Q: The target is a DUF2007 domain-containing protein from Bacillota, possibly one domain of a longer chain. The binder is a nanobody, a single antibody domain that reaches its target mainly through three loops, CDR1 to CDR3. Both are numbered sequentially along the chains shown.
Target: MNCPECDSNLYDVNHPCPKCGLDLSRSAWVVIATITPPEDAVLESLIQSFGIPVRLIHSVGSVLGLAIGPLGEVKIAVPEQYAARVRQLLAAEAEERS
Starting nanobody: QVQLQESGGGLEQPGGSLRLSCATSGVTSGIFSVGWYRQAPGKQRELVATFIFYAGPFYADFVEGRFTISRDNAKNTVYLQMNGLRPEDTAVYYCHALVLDPDSTDADHYWGQGTQVTVSS
What does the binding site look like?

A: It combines two helical stretches with a strand. Target Pro38, Glu39, Val42, Leu43 and Leu46 lie on one helix; Arg87, Gln88, Leu90, Ala91, Glu93, Ala94, Glu95 and Arg97 lie on the other; Val31 to Ile35 form the strand. The surface is therefore greasy in places, with charges around it. In the starting model, the binder's Phe32, Ile52, Phe58, Leu98 and Leu100 cover nonpolar patches, while Ser33 and Thr50 hydrogen-bond to target Glu39. The structures and the outcomes below are all computational estimates; no binding has been measured.

Q: Take threonine 105 to proline, in CDR3. What happens?

A: This substitution is predicted to stabilize the complex, so it enters the working design. Thr105 has no steady contact with the target, whereas Pro105 packs against target Arg87. A likely reason is that proline's nonpolar ring suits the carbon-rich part of the arginine side chain.

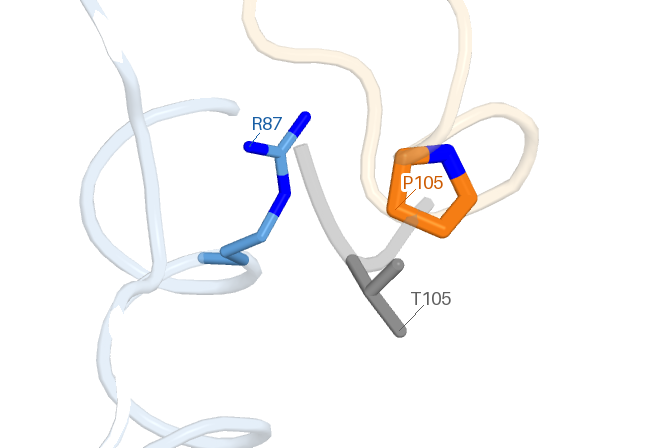
Threonine 105 to proline, beside target Arg87, with the old side chain in gray, the new one in orange and the target in blue. The close-ups each come from a single predicted structure, whose polar contacts are dashed; the text follows the consensus of the predictions, so the two can differ.

Q: Next, tyrosine 54 to arginine, in CDR2?

A: That candidate underperforms the working design in silico and is dropped. Tyr54 lies against target Leu46 and Arg97. Arg54 instead forms salt bridges with target Glu93 and Glu96, and neighbouring Phe53 picks up contacts with Leu46, Glu93 and Ala94. The cost includes Phe32's contact with Glu39, Thr50's with Pro38, and a hydrogen bond from Arg71 to the backbone of Arg97. The new charge pairs probably don't repay the lost aromatic packing.

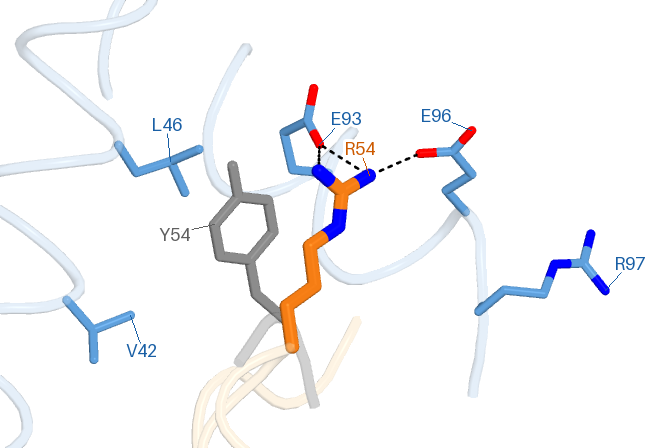
Tyrosine 54 to arginine, with target Val42, Leu46, Glu93, Glu96 and Arg97.

Q: And histidine 109 to leucine, in CDR3?

A: Predicted affinity is lower, so His109 stays. Its side chain hydrogen-bonds to the backbone of target Thr34 and packs on Ile35. Leu109 touches both residues but, being nonpolar, cannot make that hydrogen bond, which plausibly explains the decline.

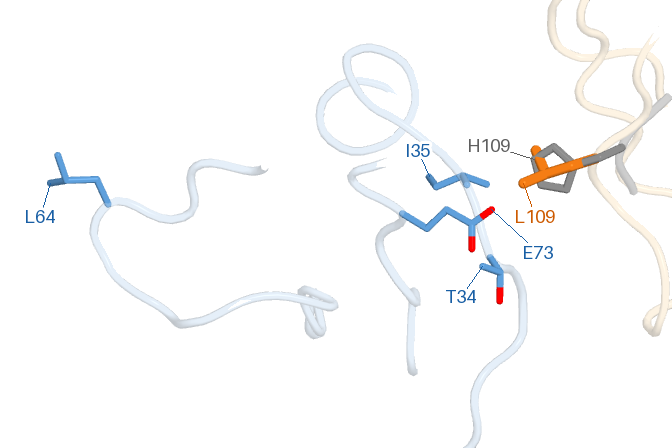
Histidine 109 to leucine, with target Thr34, Ile35, Leu64 and Glu73.

Q: What about leucine 100 to phenylalanine, also in CDR3?

A: This one scores above the working design and replaces it. Leu100 sits on target Leu43 and Leu90; Phe100 keeps both and reaches Ala33 as well. The backbone of Ile31 also gains a hydrogen bond to Ser98, though a few contacts elsewhere disappear, including Asp101's backbone bond to Arg87. The larger aromatic ring likely covers this nonpolar patch more fully.

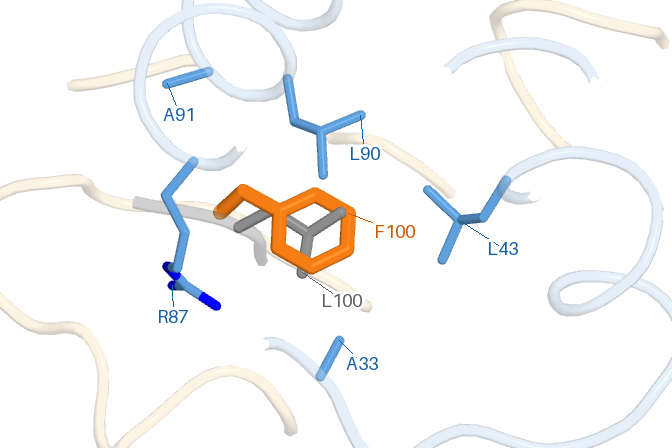
Leucine 100 to phenylalanine, with target Ala33, Leu43, Arg87, Leu90 and Ala91.

Q: Phenylalanine 53 to arginine, in CDR2?

A: It is predicted to destabilize the complex, and the working design is unchanged. Phe53 makes only marginal contact with target Arg97 and Ser98. Arg53 hydrogen-bonds to the backbone of Leu90 and packs on Ala94, yet the whole pose shifts. Tyr37 then loses its hydrogen bond to Thr36, and Phe32 its packing on Leu46. The local gain may simply be too small to offset those losses.

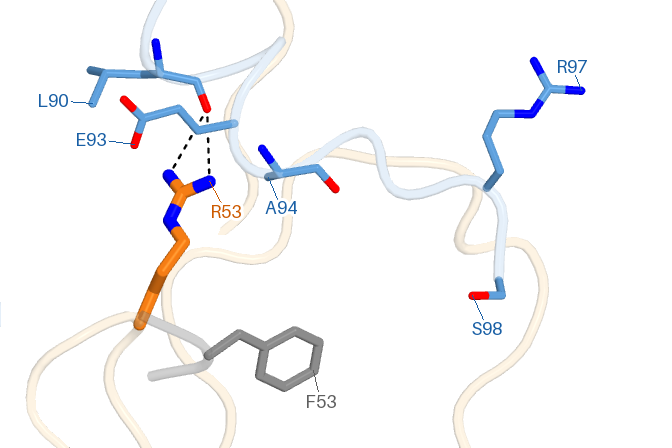
Phenylalanine 53 to arginine, with target Leu90, Glu93, Ala94, Arg97 and Ser98.

Q: Leucine 98 to tryptophan, in CDR3?

A: The predicted loss is large, and Leu98 is retained. Leu98 packs on target Ile35 and Glu39; Trp98 touches those plus Thr34 and Thr36. Elsewhere, however, Asp108 loses a salt bridge with Arg87, His109 its packing on Ile35, and Phe32 its packing on Leu46. The bulky side chain probably crowds its surroundings, so more contacts at one position don't guarantee a better interface.

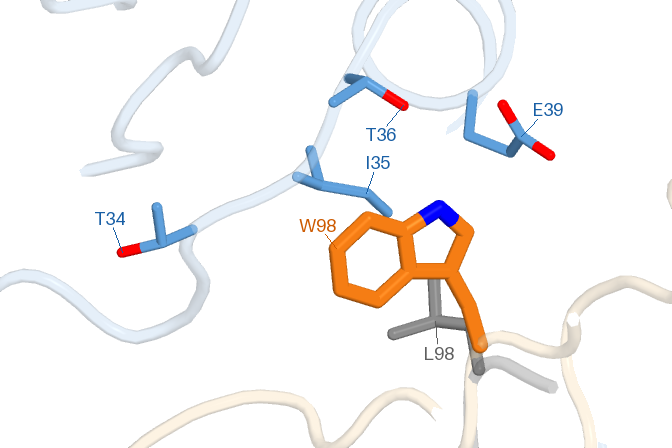
Leucine 98 to tryptophan, with target Thr34, Ile35, Thr36 and Glu39.

Q: Return to position 109: histidine 109 to arginine?

A: Predicted affinity falls here too. Arg109 forms a salt bridge with target Glu73 but gives up the hydrogen bond to Thr34's backbone and the packing on Ile35 and Leu66. As with leucine, losing that hydrogen bond seems costly, and a new charge pair does not make up for it.

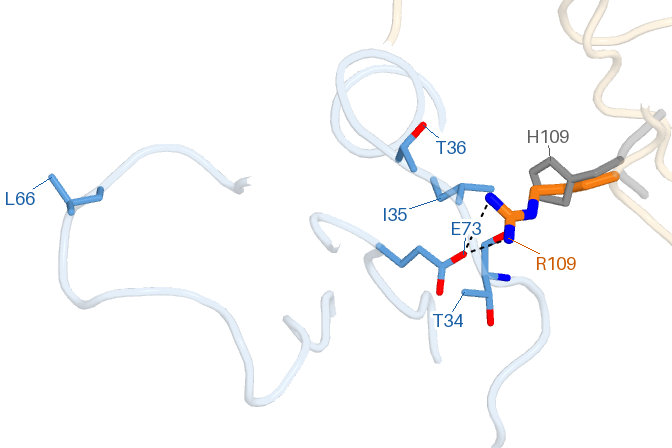
Histidine 109 to arginine, with target Thr34, Ile35, Thr36, Leu66 and Glu73.

Q: Proline 105 to tyrosine?

A: The candidate scores level with the working design, so it isn't adopted. Pro105 now only grazes target Arg87, while the backbone of Tyr105 hydrogen-bonds to it. Against that, Asp108 loses its salt bridge with the same arginine. These changes may roughly cancel.

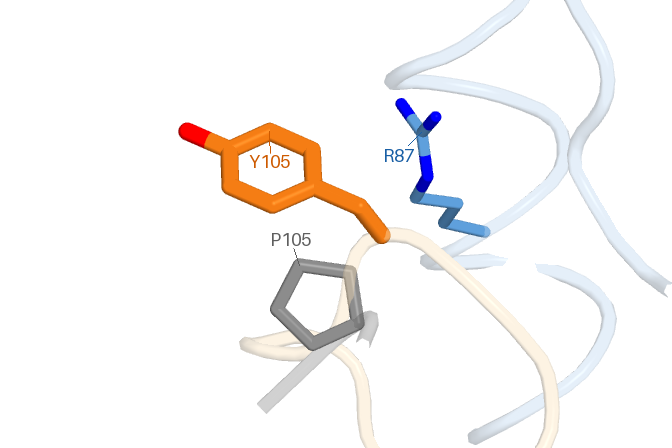
Proline 105 to tyrosine, with target Arg87.

Q: Proline 102 to leucine, in CDR3?

A: There is essentially no predicted change, and Pro102 stays. It packs on target Ala91, while Leu102 shifts to Arg87 and Gln88. Both side chains are nonpolar and of modest size, so one set of contacts probably substitutes for the other.

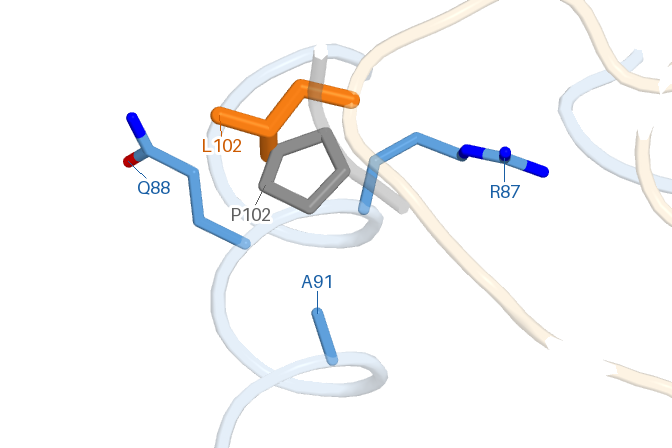
Proline 102 to leucine, with target Arg87, Gln88 and Ala91.

Q: Aspartate 106 to glutamate, in CDR3?

A: This candidate outperforms the working design in silico and takes its place. Asp106 has no steady target contact; Glu106 packs on target Val31 and Ile32 and hydrogen-bonds to Thr34. The backbones of Thr28 and Ser29 gain hydrogen bonds to Ser98, while Ile31's backbone bond there and Asp108's salt bridge with Arg87 are lost. Glutamate carries the same charge on a longer side chain, which likely lets it reach the strand.

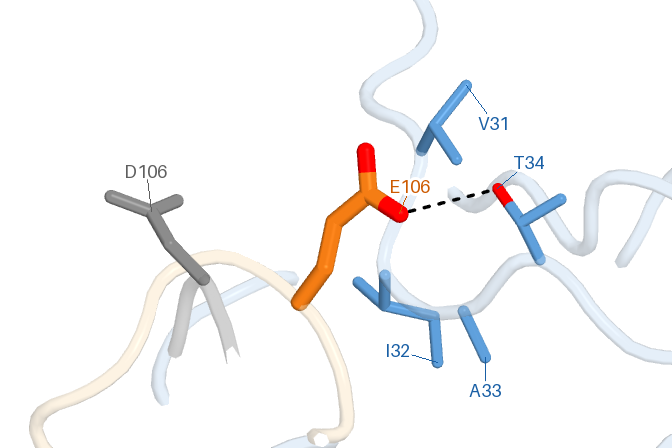
Aspartate 106 to glutamate, with target Val31, Ile32, Ala33 and Thr34, the old binder being laid onto the new pose.

Q: Phenylalanine 32 to asparagine, in CDR1?

A: It scores below the working design, and Phe32 remains. The phenylalanine covers target Val42, Leu43 and Leu46; Asn32 trades them for a hydrogen bond to Glu39. The backbone hydrogen bonds of Thr28 and Ser29 also vanish. A small polar side chain is probably a poor match for this greasy patch.

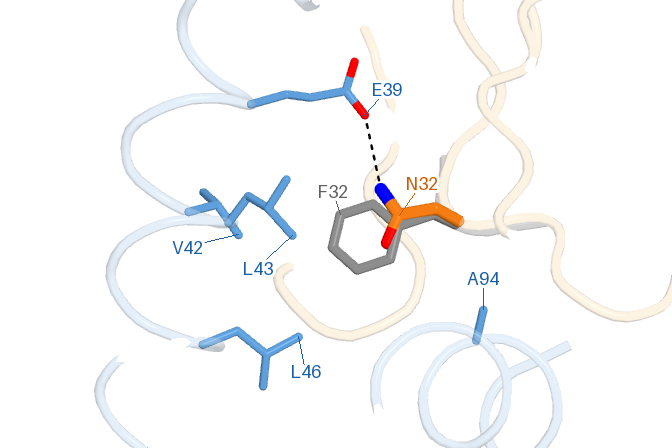
Phenylalanine 32 to asparagine, with target Glu39, Val42, Leu43, Leu46 and Ala94.

Q: Phenylalanine 58 to tyrosine, in CDR2?

A: The prediction barely moves, so Phe58 is kept. Either ring packs on target Pro38 and Val42, and the added hydroxyl finds no target partner in the model. Preserving the aromatic packing likely preserves the result.

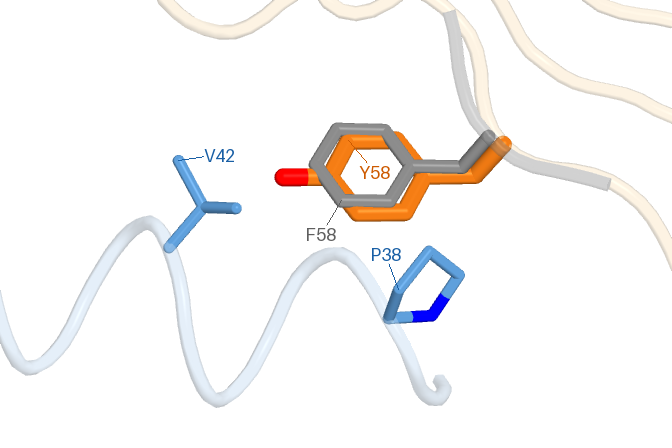
Phenylalanine 58 to tyrosine, with target Pro38 and Val42.

Q: Serine 104 to aspartate, in CDR3?

A: Predicted affinity is about the same, and the substitution is not taken up. Residue 104 hydrogen-bonds to target Arg87 through its backbone, before and after. The side chain makes no listed contact, which probably explains why its identity matters little.

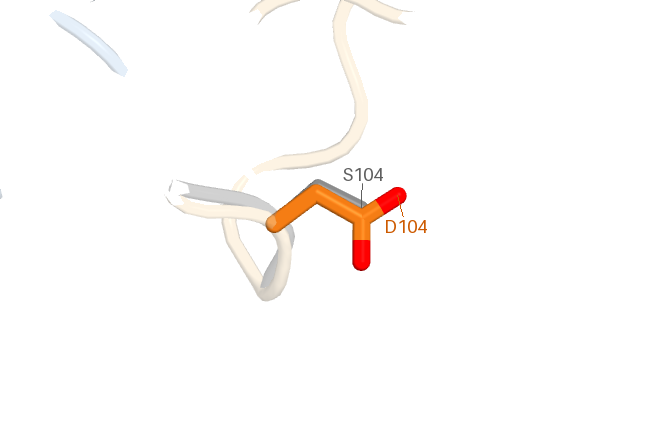
Serine 104 to aspartate, where no target residue lies close enough to be drawn.

Q: Serine 29 to histidine, in CDR1?

A: This is predicted to destabilize the complex, so Ser29 stays. Its backbone hydrogen-bonds to target Glu95 and Ser98, and it packs on Glu95. His29 keeps only a glancing touch on Glu95, and Thr28's backbone bond to Ser98 goes too. Asp108 regains its salt bridge with Arg87, but not to enough effect. The larger side chain may prevent the loop's close approach.

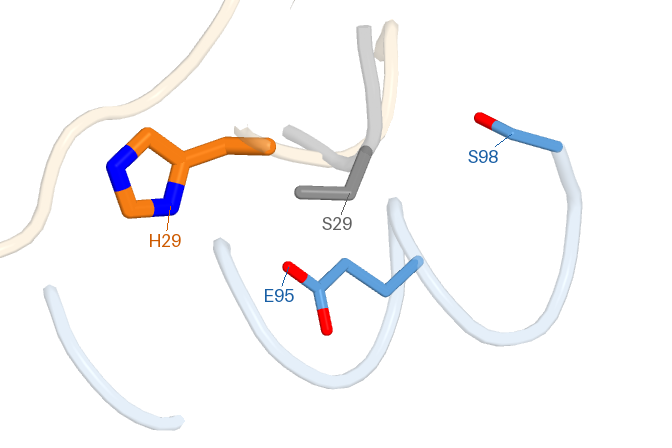
Serine 29 to histidine, with target Glu95 and Ser98.

Q: Now that Glu106 is in place, proline 105 to tyrosine again?

A: This time the swap underperforms. Tyr105 keeps the backbone hydrogen bond to target Arg87 that Pro105 already makes, so nothing is gained there. The backbone bonds of Thr28 and Ser29 are lost, but the contacts don't show why a change at 105 would disturb them. The same substitution can evidently fare differently in a different background.

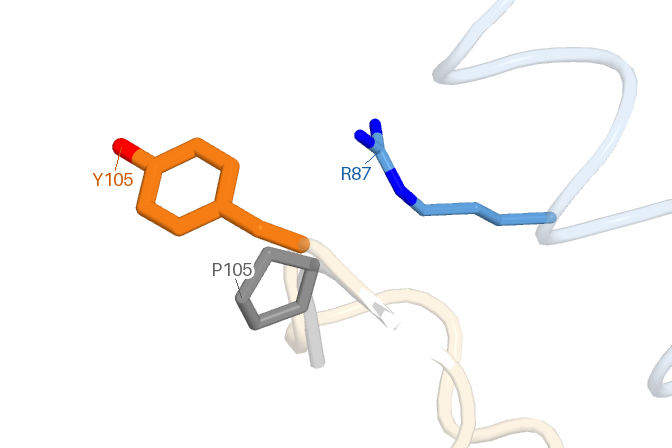
Proline 105 to tyrosine in the Glu106 background, with target Arg87.

Q: Threonine 50 to arginine, in CDR2?

A: It scores below the working design and is set aside. Thr50 packs on target Pro38, whereas Arg50 forms a salt bridge with Glu39. Around it, the Thr28 and Ser29 backbone bonds to Ser98 disappear, as does His109's packing on Ile35. The large, charged side chain possibly disturbs a fit that the small threonine allows.

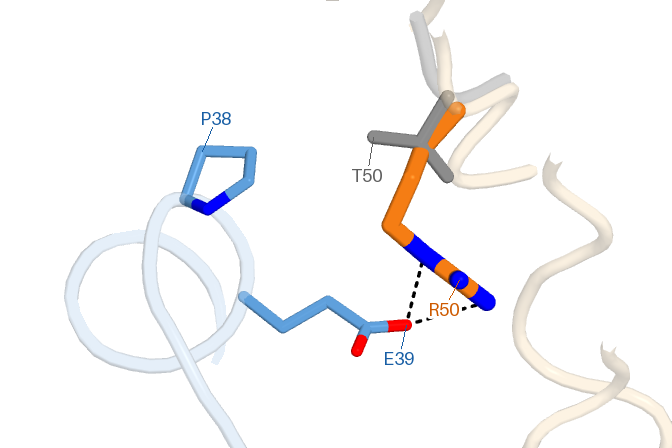
Threonine 50 to arginine, with target Pro38 and Glu39.

Q: Serine 104 to arginine?

A: No meaningful difference is predicted, so Ser104 stays. The backbone hydrogen bond to target Arg87 survives again. Since neither a negative nor a positive side chain shifts the outcome, this side chain probably contributes little.

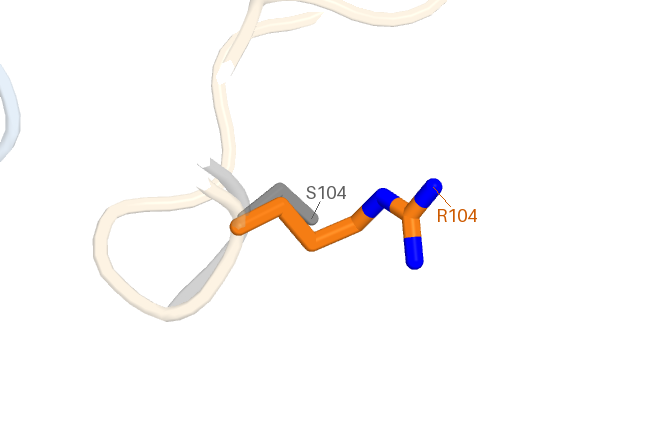
Serine 104 to arginine, where no target residue lies close enough to be drawn.

Q: And serine 29 to glutamine?

A: Predicted affinity is lower. Gln29 still packs on target Glu95, but the backbone hydrogen bonds to Glu95 and Ser98 are gone, along with Thr28's. Histidine at this position has a similar effect, which suggests that a small residue is preferred.

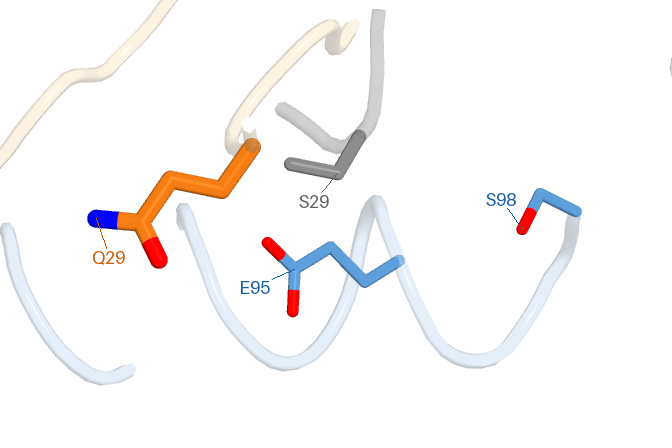
Serine 29 to glutamine, with target Glu95 and Ser98.

Q: Which design finishes best, and how does it differ from the start?

A: The overall best is the starting nanobody with three substitutions: threonine 105 to proline, leucine 100 to phenylalanine and aspartate 106 to glutamate. It scores far above the start, and its modelled interface is confident, though whether it really binds is unknown.
Final nanobody: QVQLQESGGGLEQPGGSLRLSCATSGVTSGIFSVGWYRQAPGKQRELVATFIFYAGPFYADFVEGRFTISRDNAKNTVYLQMNGLRPEDTAVYYCHALVFDPDSPEADHYWGQGTQVTVSS

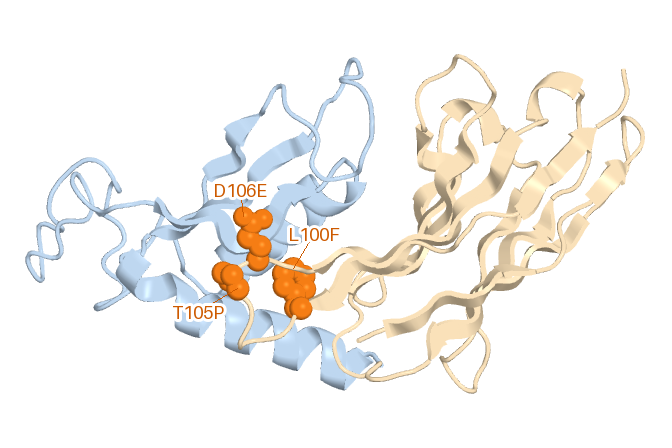
The whole final complex, with the target in pale blue, the binder in pale orange and the side chains that differ from the start as orange spheres.

Q: So what does this target want from a binder?

A: The predictions favor nonpolar side chains over the helix patches: phenylalanine at 32 and 100, and an aromatic at 58, facing target Val42, Leu43, Leu46, Leu90 and Pro38. Leucine suits 98, where tryptophan is strongly disfavored. Against the strand, they favor histidine at 109, for its hydrogen bond to Thr34's backbone, and glutamate at 106, long enough to meet Val31, Ile32 and Thr34.

Small residues suit 29 and 50. Tyrosine is the better choice at 54, and proline at 105 is a reasonable default, though its advantage over tyrosine depends on the background. Positions 102 and 104 tolerate the changes tried.

The main thing to avoid is trading a well-packed or hydrogen-bonded residue for a new charge pair: arginine at 50, 54 or 109 gains a salt bridge, yet each is predicted to weaken binding. Arginine at 53 fares no better. A new contact is worth having when the rest of the interface stays in place.